Mutating a minibinder against a bacterial ATP-binding protein

The starting design is a helical minibinder of 81 residues that rests mainly its first two helices against the target, an ATP-binding protein from the Terrabacteria group.

Target: MNTIHLMVGIQGSGKTTFSKKLSEELGIKIISTDEVRKQNPNIKEEMVWPLAYDMCANEIKNNKDVIFDATSITPKVRKRLYDNIKERTNNFQIGCYFFKVDVKVCKSRVAKRNNIEGEINLPLEVVEKFNNSLVFPTYDEPIVFIKVINELGNIVDETTKL

Starting design: MMTPEERAYFKAAQKYLSKRFLKFIDDYFEDYDDDDLDEQQLYYMLLKYINNPEAVEVLVKMSDEEFREYMKEEFEKERKR

Predicted starting complex, target first:
Amino acid sequence: MNTIHLMVGIQGSGKTTFSKKLSEELGIKIISTDEVRKQNPNIKEEMVWPLAYDMCANEIKNNKDVIFDATSITPKVRKRLYDNIKERTNNFQIGCYFFKVDVKVCKSRVAKRNNIEGEINLPLEVVEKFNNSLVFPTYDEPIVFIKVINELGNIVDETTKL
Amino acid sequence: MMTPEERAYFKAAQKYLSKRFLKFIDDYFEDYDDDDLDEQQLYYMLLKYINNPEAVEVLVKMSDEEFREYMKEEFEKERKR
């Protein structure tokens, strides 16, 4: 049974940095909606998530764990991931990595990146809106573990489903 | 490459449009009772438009009602699975 390592956090929380480290440690791929957009510059936005689901399911079909790095911040979005992967393949589980990082830290990091020539401008109000929507995962969702990650990228708490 | 003056104008326009987009997103979800709406798609549309100087040039000139109607049509195009 293979695990989808699901990143749960807002912009500036360190998801991408953590995902790269985890990918190297486990020898597994990162599926990222940002990367889908970069690799498919003419893709319609409605097709970004379906393509990401296809890529994620293909790793599971090849008996590989996979990292899913997107803004999976609500139970509705996380359930949508589960249902869509279930439609494509079986014999998988989801483990959540929740990035518990103060929104001020996230905004500071985004503000610094916004000042770099060539980087996209992400309004800090969007970061605030995503922070307001962020919901800690629970075992009422189809998940098997929760790891809590701090602003330095360290695991500071973890639980498993019974 | 933008001059300093062009960059300052573009930054101001991005800030202005971001506020209009955020209001559109809030109003859109308030008006809809449909749970299949993808709020993240709306935020990604915001990022695409405010980071495209040509789009910014067109959008800053719209009235509030033109902007609302335009963005509603664009979102409905993107919403189809």

Binder helix 1 runs along the target from Asn114 to Lys129. Helix 2 meets the target's Leu122, Pro123, Val126 and Phe130, along with polar Thr71, Arg37 and Arg80. The binder's tail lies by target Glu45 and Glu46. All structures here are computed, so every effect on binding is a prediction, not a measurement. Each round mutates the parent, the best design so far.

Round 1. Problem: Binder Glu78, in helix 4, hydrogen-bonds to the backbone of target Glu45. What does Glu78 to Asp do? Solution: It is predicted to be neutral, and the parent stays. The shorter side chain only grazes the target, suggesting that the hydrogen bond contributes little.

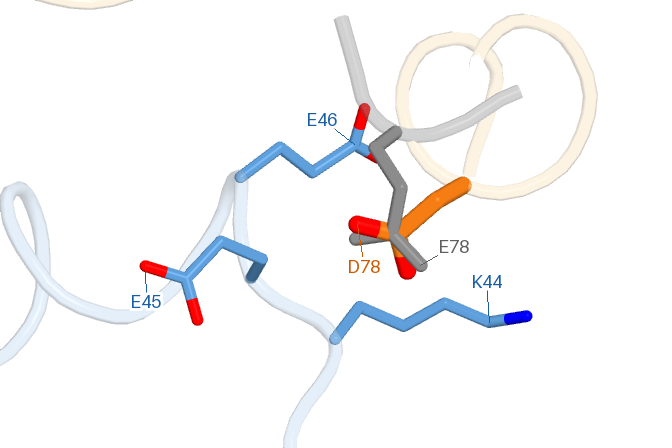
Glu78 to Asp beside target Lys44, Glu45 and Glu46, with the old side chain gray, the new one orange and target residues blue. In every panel, a dashed line is a polar contact in that particular model; some don't hold up in repeat predictions, and the text doesn't count them.

Round 2. Problem: In binder helix 1, Leu22 rests against target Glu125, and Asp26 forms a salt bridge with target Lys129. How do Leu22 to Val and Asp26 to Val fare? Solution: The pair ranks far worse and is dropped. No reliable bound arrangement emerges, and either valine's shorter reach or the missing charge could be responsible.

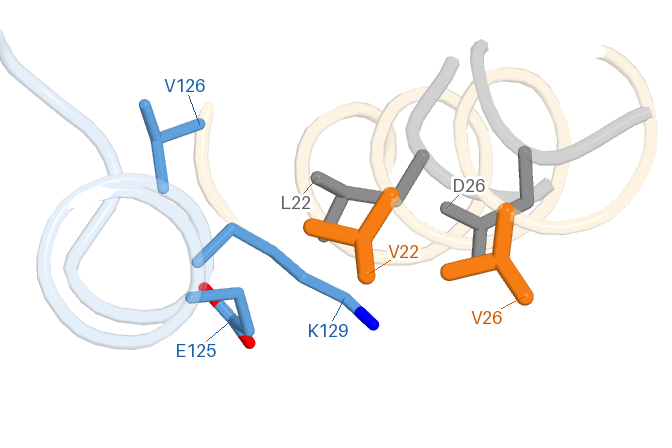
Leu22 to Val and Asp26 to Val near target Glu125, Val126 and Lys129.

Round 3. Problem: What happens with Leu22 to Arg alone, next to target Glu125? Solution: It brings a large predicted loss and is discarded. Despite the nearby acid, the binder cannot be placed with confidence, so this position may need leucine's nonpolar shape.

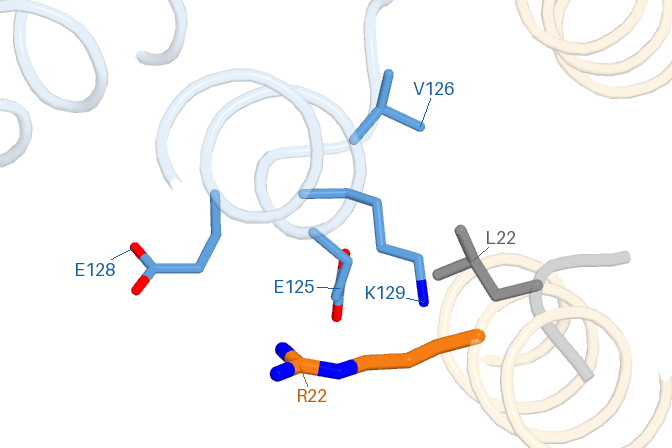
Leu22 to Arg near target Glu125, Glu128 and Lys129.

Round 4. Problem: Binder Ser18 in helix 1 touches target Pro123, Lys48 in helix 2 has no steady partner, and Glu78 bonds to target Glu45. What follows from Ser18 to Thr, Lys48 to Arg and Glu78 to Asp? Solution: The combination ranks better and becomes the parent. Thr18 keeps the proline contact, Arg48 hydrogen-bonds to the target backbone at Pro41 and Ile43, and Asp78 sits against the like-charged target Glu46. Arginine's added bonds are a plausible cause, but its effect is not isolated.

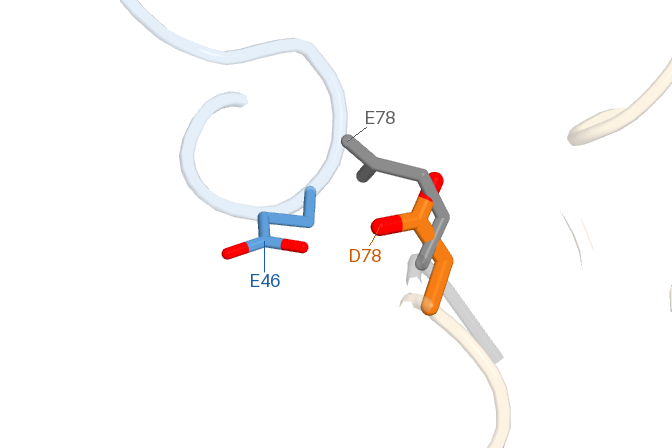
Glu78 to Asp near target Glu46, with the earlier binder superimposed on the variant's pose.

Round 5. Problem: Binder Thr18 and Ile50 touch target Pro123, while the backbone of Leu37, in helix 2, bonds to target Lys76. What of Thr18 to Met, Leu37 to Trp and Ile50 to Asn? Solution: They are predicted to be strongly deleterious and are left behind. There is no trustworthy complex to inspect, though crowding by larger residues or lost nonpolar contact is possible.

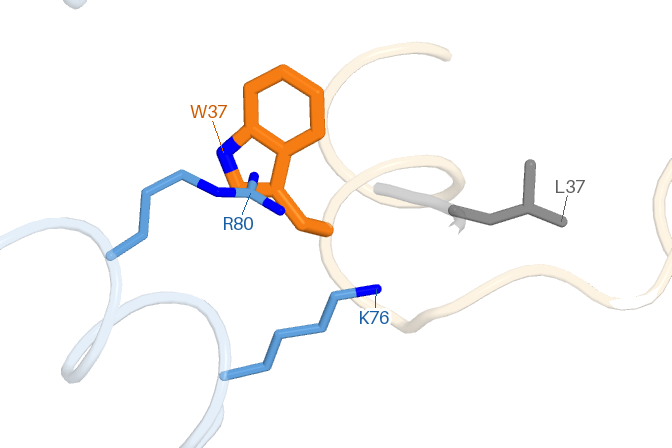
Leu37 to Trp near target Lys76 and Arg80, with the variant superimposed on the earlier pose.

Round 6. Problem: Binder Tyr9, in helix 1, makes no consistent target contact. Does Tyr9 to Ala matter? Solution: It gives a predicted gain and is kept. Ala9 has no steady partner either. Elsewhere, binder Gln41 meets target Glu45, binder Asp78 meets target Lys44, and binder Leu46 leaves target Val126. These shifts do not clearly explain the gain.

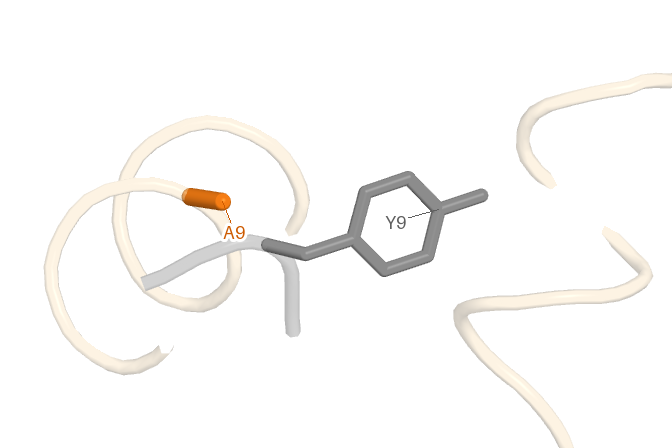
Tyr9 to Ala, with no target residue close enough to draw.

Round 7. Problem: In binder helix 2, Glu39 lacks a steady partner, Gln41 touches target Glu45 and Glu46, and Leu46 touches target Pro123. How do Glu39 to Gln, Gln41 to Lys and Leu46 to Phe rank? Solution: They rank better, and all carry forward. Lys41 adds a salt bridge to target Glu46, while Gln39 and Phe46 make no lasting contact. Charge pairing may help, although binder Asp38 and Asp78 also approach that acid, and no single mutation can take the credit.

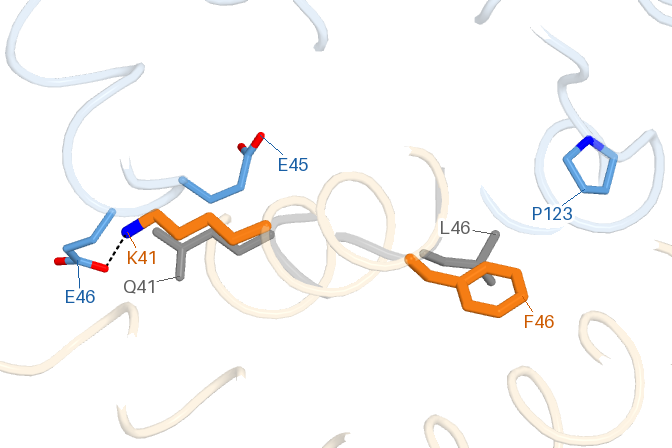
Gln41 to Lys and Leu46 to Phe with target Glu45, Glu46 and Pro123.

Round 8. Problem: Binder Tyr43, in helix 2, lies against target Val126, Lys129 and Phe130. What does Tyr43 to Ile do? Solution: It is predicted to be beneficial and joins the parent. Ile43 retains the contacts with Lys129 and Phe130. A compact hydrophobic group may fit the lysine's carbon chain and the aromatic ring better than tyrosine does.

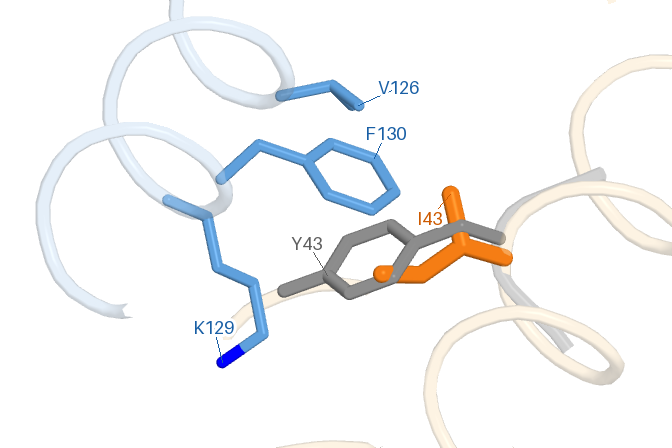
Tyr43 to Ile beside target Val126, Lys129 and Phe130.

Round 9. Problem: Binder loop residue Asp34 pairs with target Lys76, and binder Lys41 with target Glu46. Tyr44, in helix 2, hydrogen-bonds to target Gln11 and touches target Arg37, Glu45 and Phe130. What comes of Asp34 to Tyr, Lys41 to Glu and Tyr44 to Asp? Solution: The predicted loss is large, so the parent stands. Glu41 pairs with target Arg80, but Tyr34 disengages and Asp44 hardly reaches the target. Removing the well-connected ring at 44 is a likely contributor, though it is not tested separately.

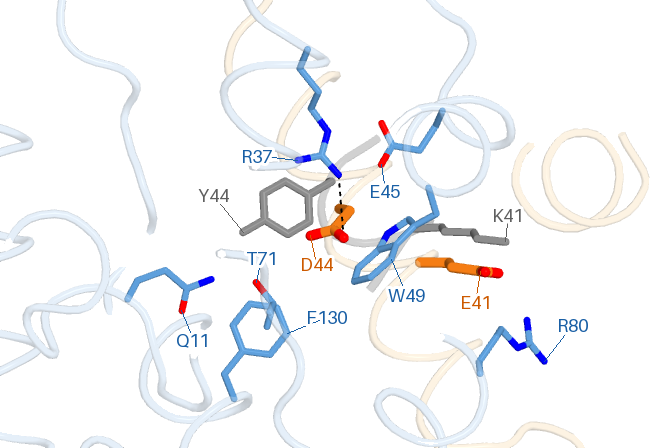
Tyr44 to Asp and Lys41 to Glu among target Gln11, Arg37, Glu45, Arg80 and Phe130.

Round 10. Problem: The binder's terminal Arg81 only brushes target Lys44. How does Arg81 to Ala fare? Solution: It ranks about the same and is not adopted. Alanine makes similarly faint contact, so this side chain probably matters little.

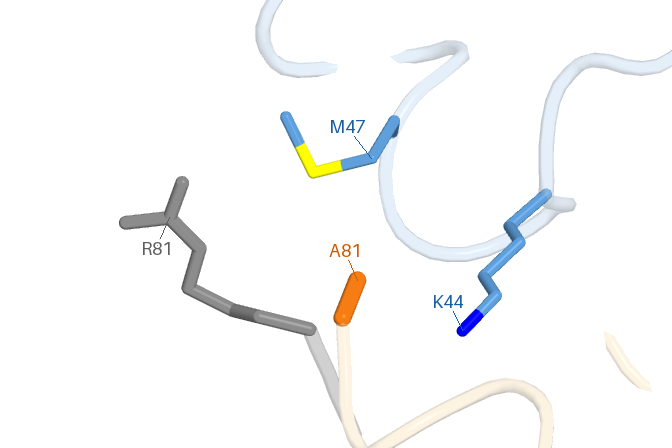
Arg81 to Ala near target Lys44 and Met47.

Round 11. Problem: Binder Ile43 sits against target Lys129 and Phe130. What is the effect of Ile43 to Ala? Solution: The variant ranks far worse, and isoleucine stays. Ala43 reaches only Phe130, while binder Ile25 and Gln39 pick up contacts with Lys129. A methyl group probably leaves this hydrophobic site underfilled.

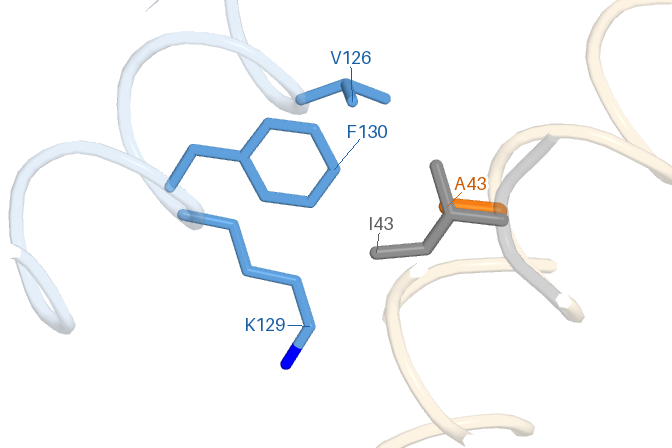
Ile43 to Ala beside target Val126, Lys129 and Phe130.

Round 12. Problem: Binder Asp34 pairs with target Lys76. Asn51, in helix 2, touches target Ile120 and hydrogen-bonds to the backbone of target Asn121. What do Asp34 to Gln and Asn51 to Tyr do? Solution: They give a predicted loss and are dropped. Gln34 holds Lys76 only through its backbone, and Tyr51 leans on target Asn121 and Pro123 without the hydrogen bond. Binder Gln14 and Gln40 each lose a hydrogen bond too, so several missing polar contacts may add up.

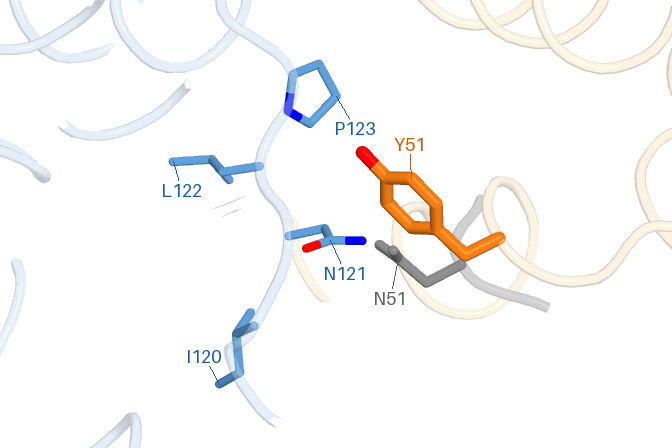
Asn51 to Tyr near target Ile120, Asn121 and Pro123.

Round 13. Problem: Binder Lys41 bridges to target Glu46 but also lies near the positive target Arg80. What about Lys41 to Ala? Solution: It is predicted to be neutral, and lysine remains. Ala41 just skims target Glu45. Losing the bridge may be offset by less repulsion, both at Arg80 and between target Glu46 and binder Asp38 and Asp78.

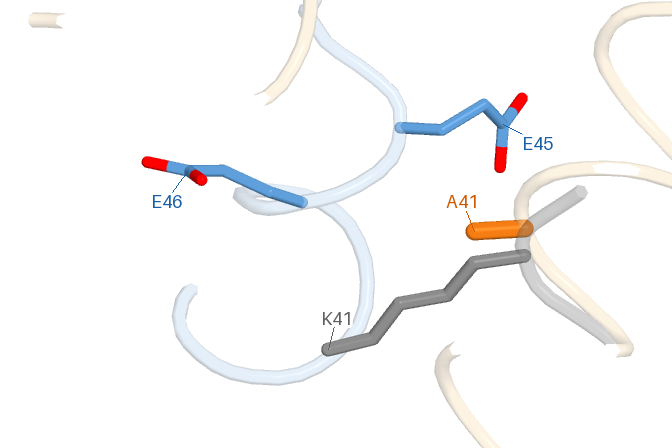
Lys41 to Ala near target Glu45 and Glu46.

Round 14. Problem: Binder Leu37 nestles against target Trp49, Val77 and Arg80. Binder Arg48 pairs with target Glu45 and bonds to the backbone of target Ile43. How do Leu37 to Asp and Arg48 to Met rank? Solution: They rank far worse and are discarded. Asp37 gains a salt bridge with Arg80 but leaves Trp49 and Val77, while Met48 finds no steady partner. The lost hydrophobic packing, the lost arginine contacts or both could account for this.

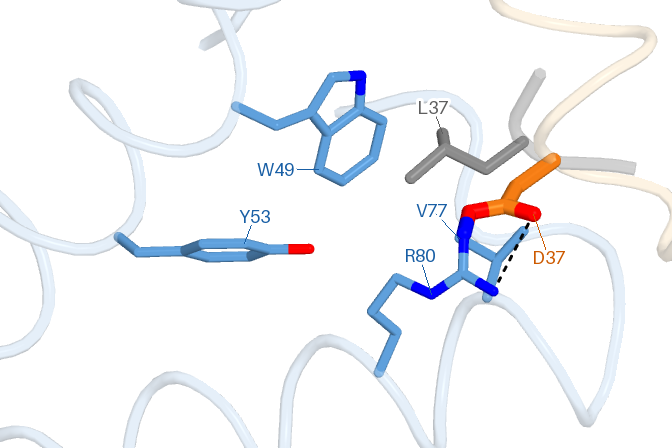
Leu37 to Asp among target Trp49, Tyr53, Val77 and Arg80.

Round 15. Problem: Binder Asp36, in the loop before helix 2, hydrogen-bonds to target Thr74. What does Asp36 to Ile do? Solution: It is predicted to be deleterious and is not kept. Ile36 touches target Thr74 and Ser133, perhaps covering too little new surface to repay the lost bond.

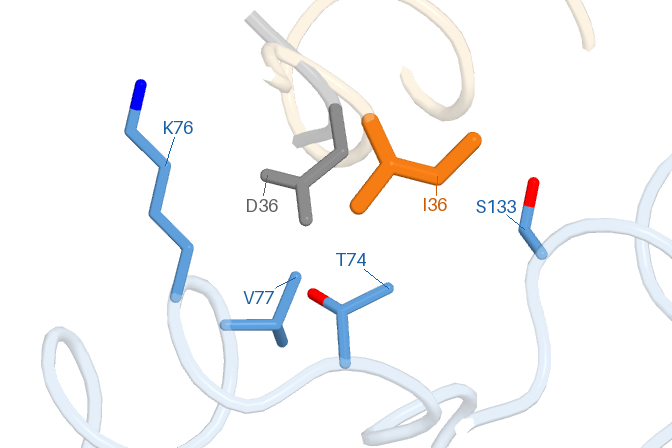
Asp36 to Ile near target Thr74, Lys76, Val77 and Ser133.

Round 16. Problem: The backbone of binder Lys80 bonds to target Lys44, which binder Arg81 grazes. What follows from Lys80 to Asp and Arg81 to Gln? Solution: The ranking hardly moves, and the parent is unchanged. Asp80 loses the contact and Gln81 only brushes target Met47, suggesting that the tail contributes little.

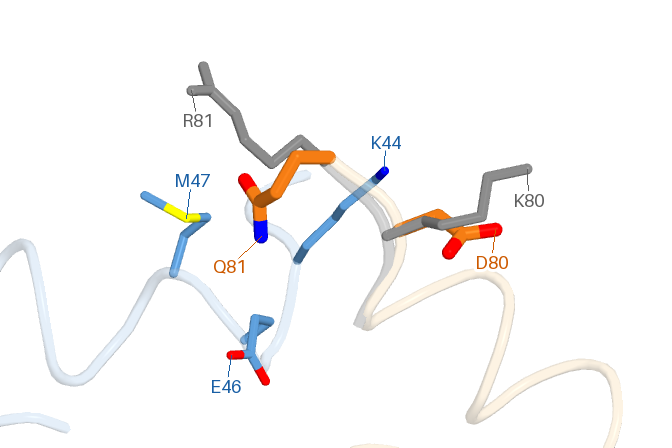
Lys80 to Asp and Arg81 to Gln near target Lys44, Glu46 and Met47.

Round 17. Problem: Binder Asp36 bonds to target Thr74, and Leu47, in helix 2, touches target Leu122 and Pro123. How do Asp36 to Phe and Leu47 to Ile fare? Solution: The pair brings a predicted gain and becomes the parent. Phe36 lies against target Ile73, Lys129, Phe130 and Ser133, while Ile47 keeps Leu122. The ring may help by reaching surface that isoleucine at 36 misses, though the two mutations are not separated.

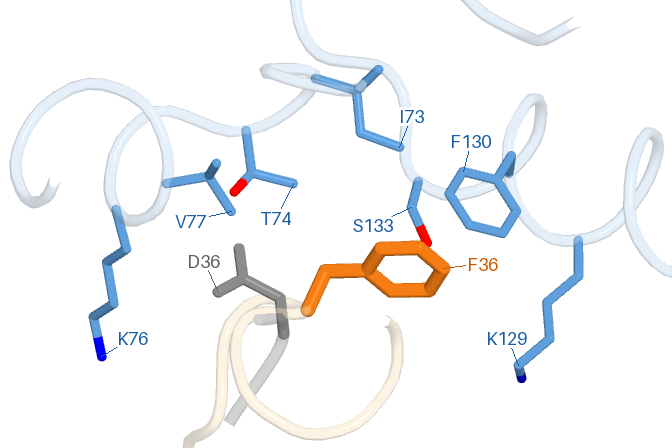
Asp36 to Phe among target Ile73, Thr74, Lys129, Phe130 and Ser133.

Round 18. Problem: Binder Gln40, in helix 2, hydrogen-bonds to the side chain and backbone of target Thr71 and touches target Phe130. What does Gln40 to Glu do? Solution: It ranks about the same, so glutamine stays. Glu40 keeps the side-chain bond and the ring contact but trades the backbone bond for a salt bridge with target Arg37, apparently an even exchange.

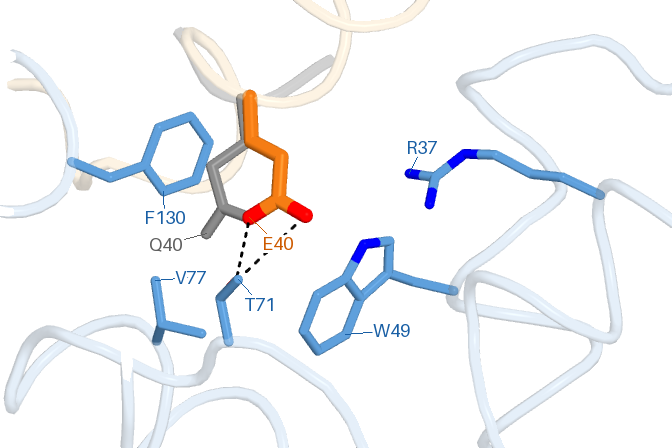
Gln40 to Glu near target Arg37, Thr71 and Phe130.

The best design comes from round 17. It ranks far better than the start, has a confidently predicted interface, and carries the new residues Ala9, Thr18, Phe36, Gln39, Lys41, Ile43, Phe46, Ile47, Arg48 and Asp78.

Final design: MMTPEERAAFKAAQKYLTKRFLKFIDDYFEDYDDDFLDQQKLIYMFIRYINNPEAVEVLVKMSDEEFREYMKEEFEKDRKR

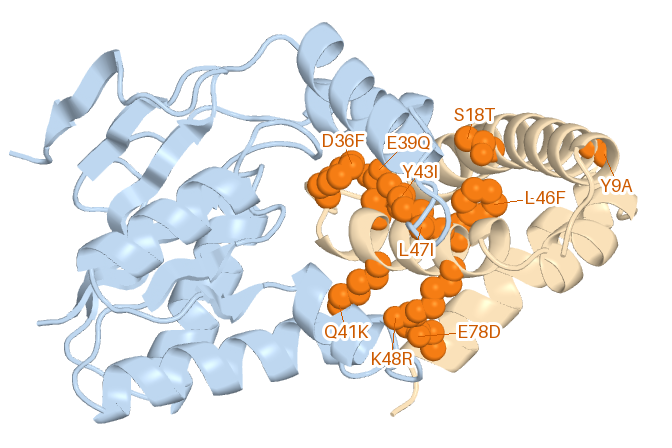
The final complex, with the target pale blue, the binder pale orange and side chains that differ from the start as orange spheres.

The predictions favor a binder that covers the target's hydrophobic surface with helix 2 and the loop before it. The clearest evidence is for isoleucine at binder position 43, against target Lys129 and Phe130, and for leucine over arginine at 22 in helix 1. Combined mutations also point to an aromatic ring at 36, leucine at 37 against target Val77 and Arg80, and tyrosine at 44, with an aliphatic residue at 47 covering target Leu122.

Around this core, the favored designs keep polar contacts: glutamine or glutamate at 40 for target Thr71 and, less certainly, arginine at 48 for target Ile43 and Glu45, asparagine at 51 for target Asn121, and aspartate at 26 for target Lys129. Binder positions 41, 78, 80 and 81 tolerate some change. The predictions argue against shrinking 43 to alanine, placing isoleucine at 36, or giving up the packing at 37 and 44 for acidic side chains, even where a new salt bridge forms.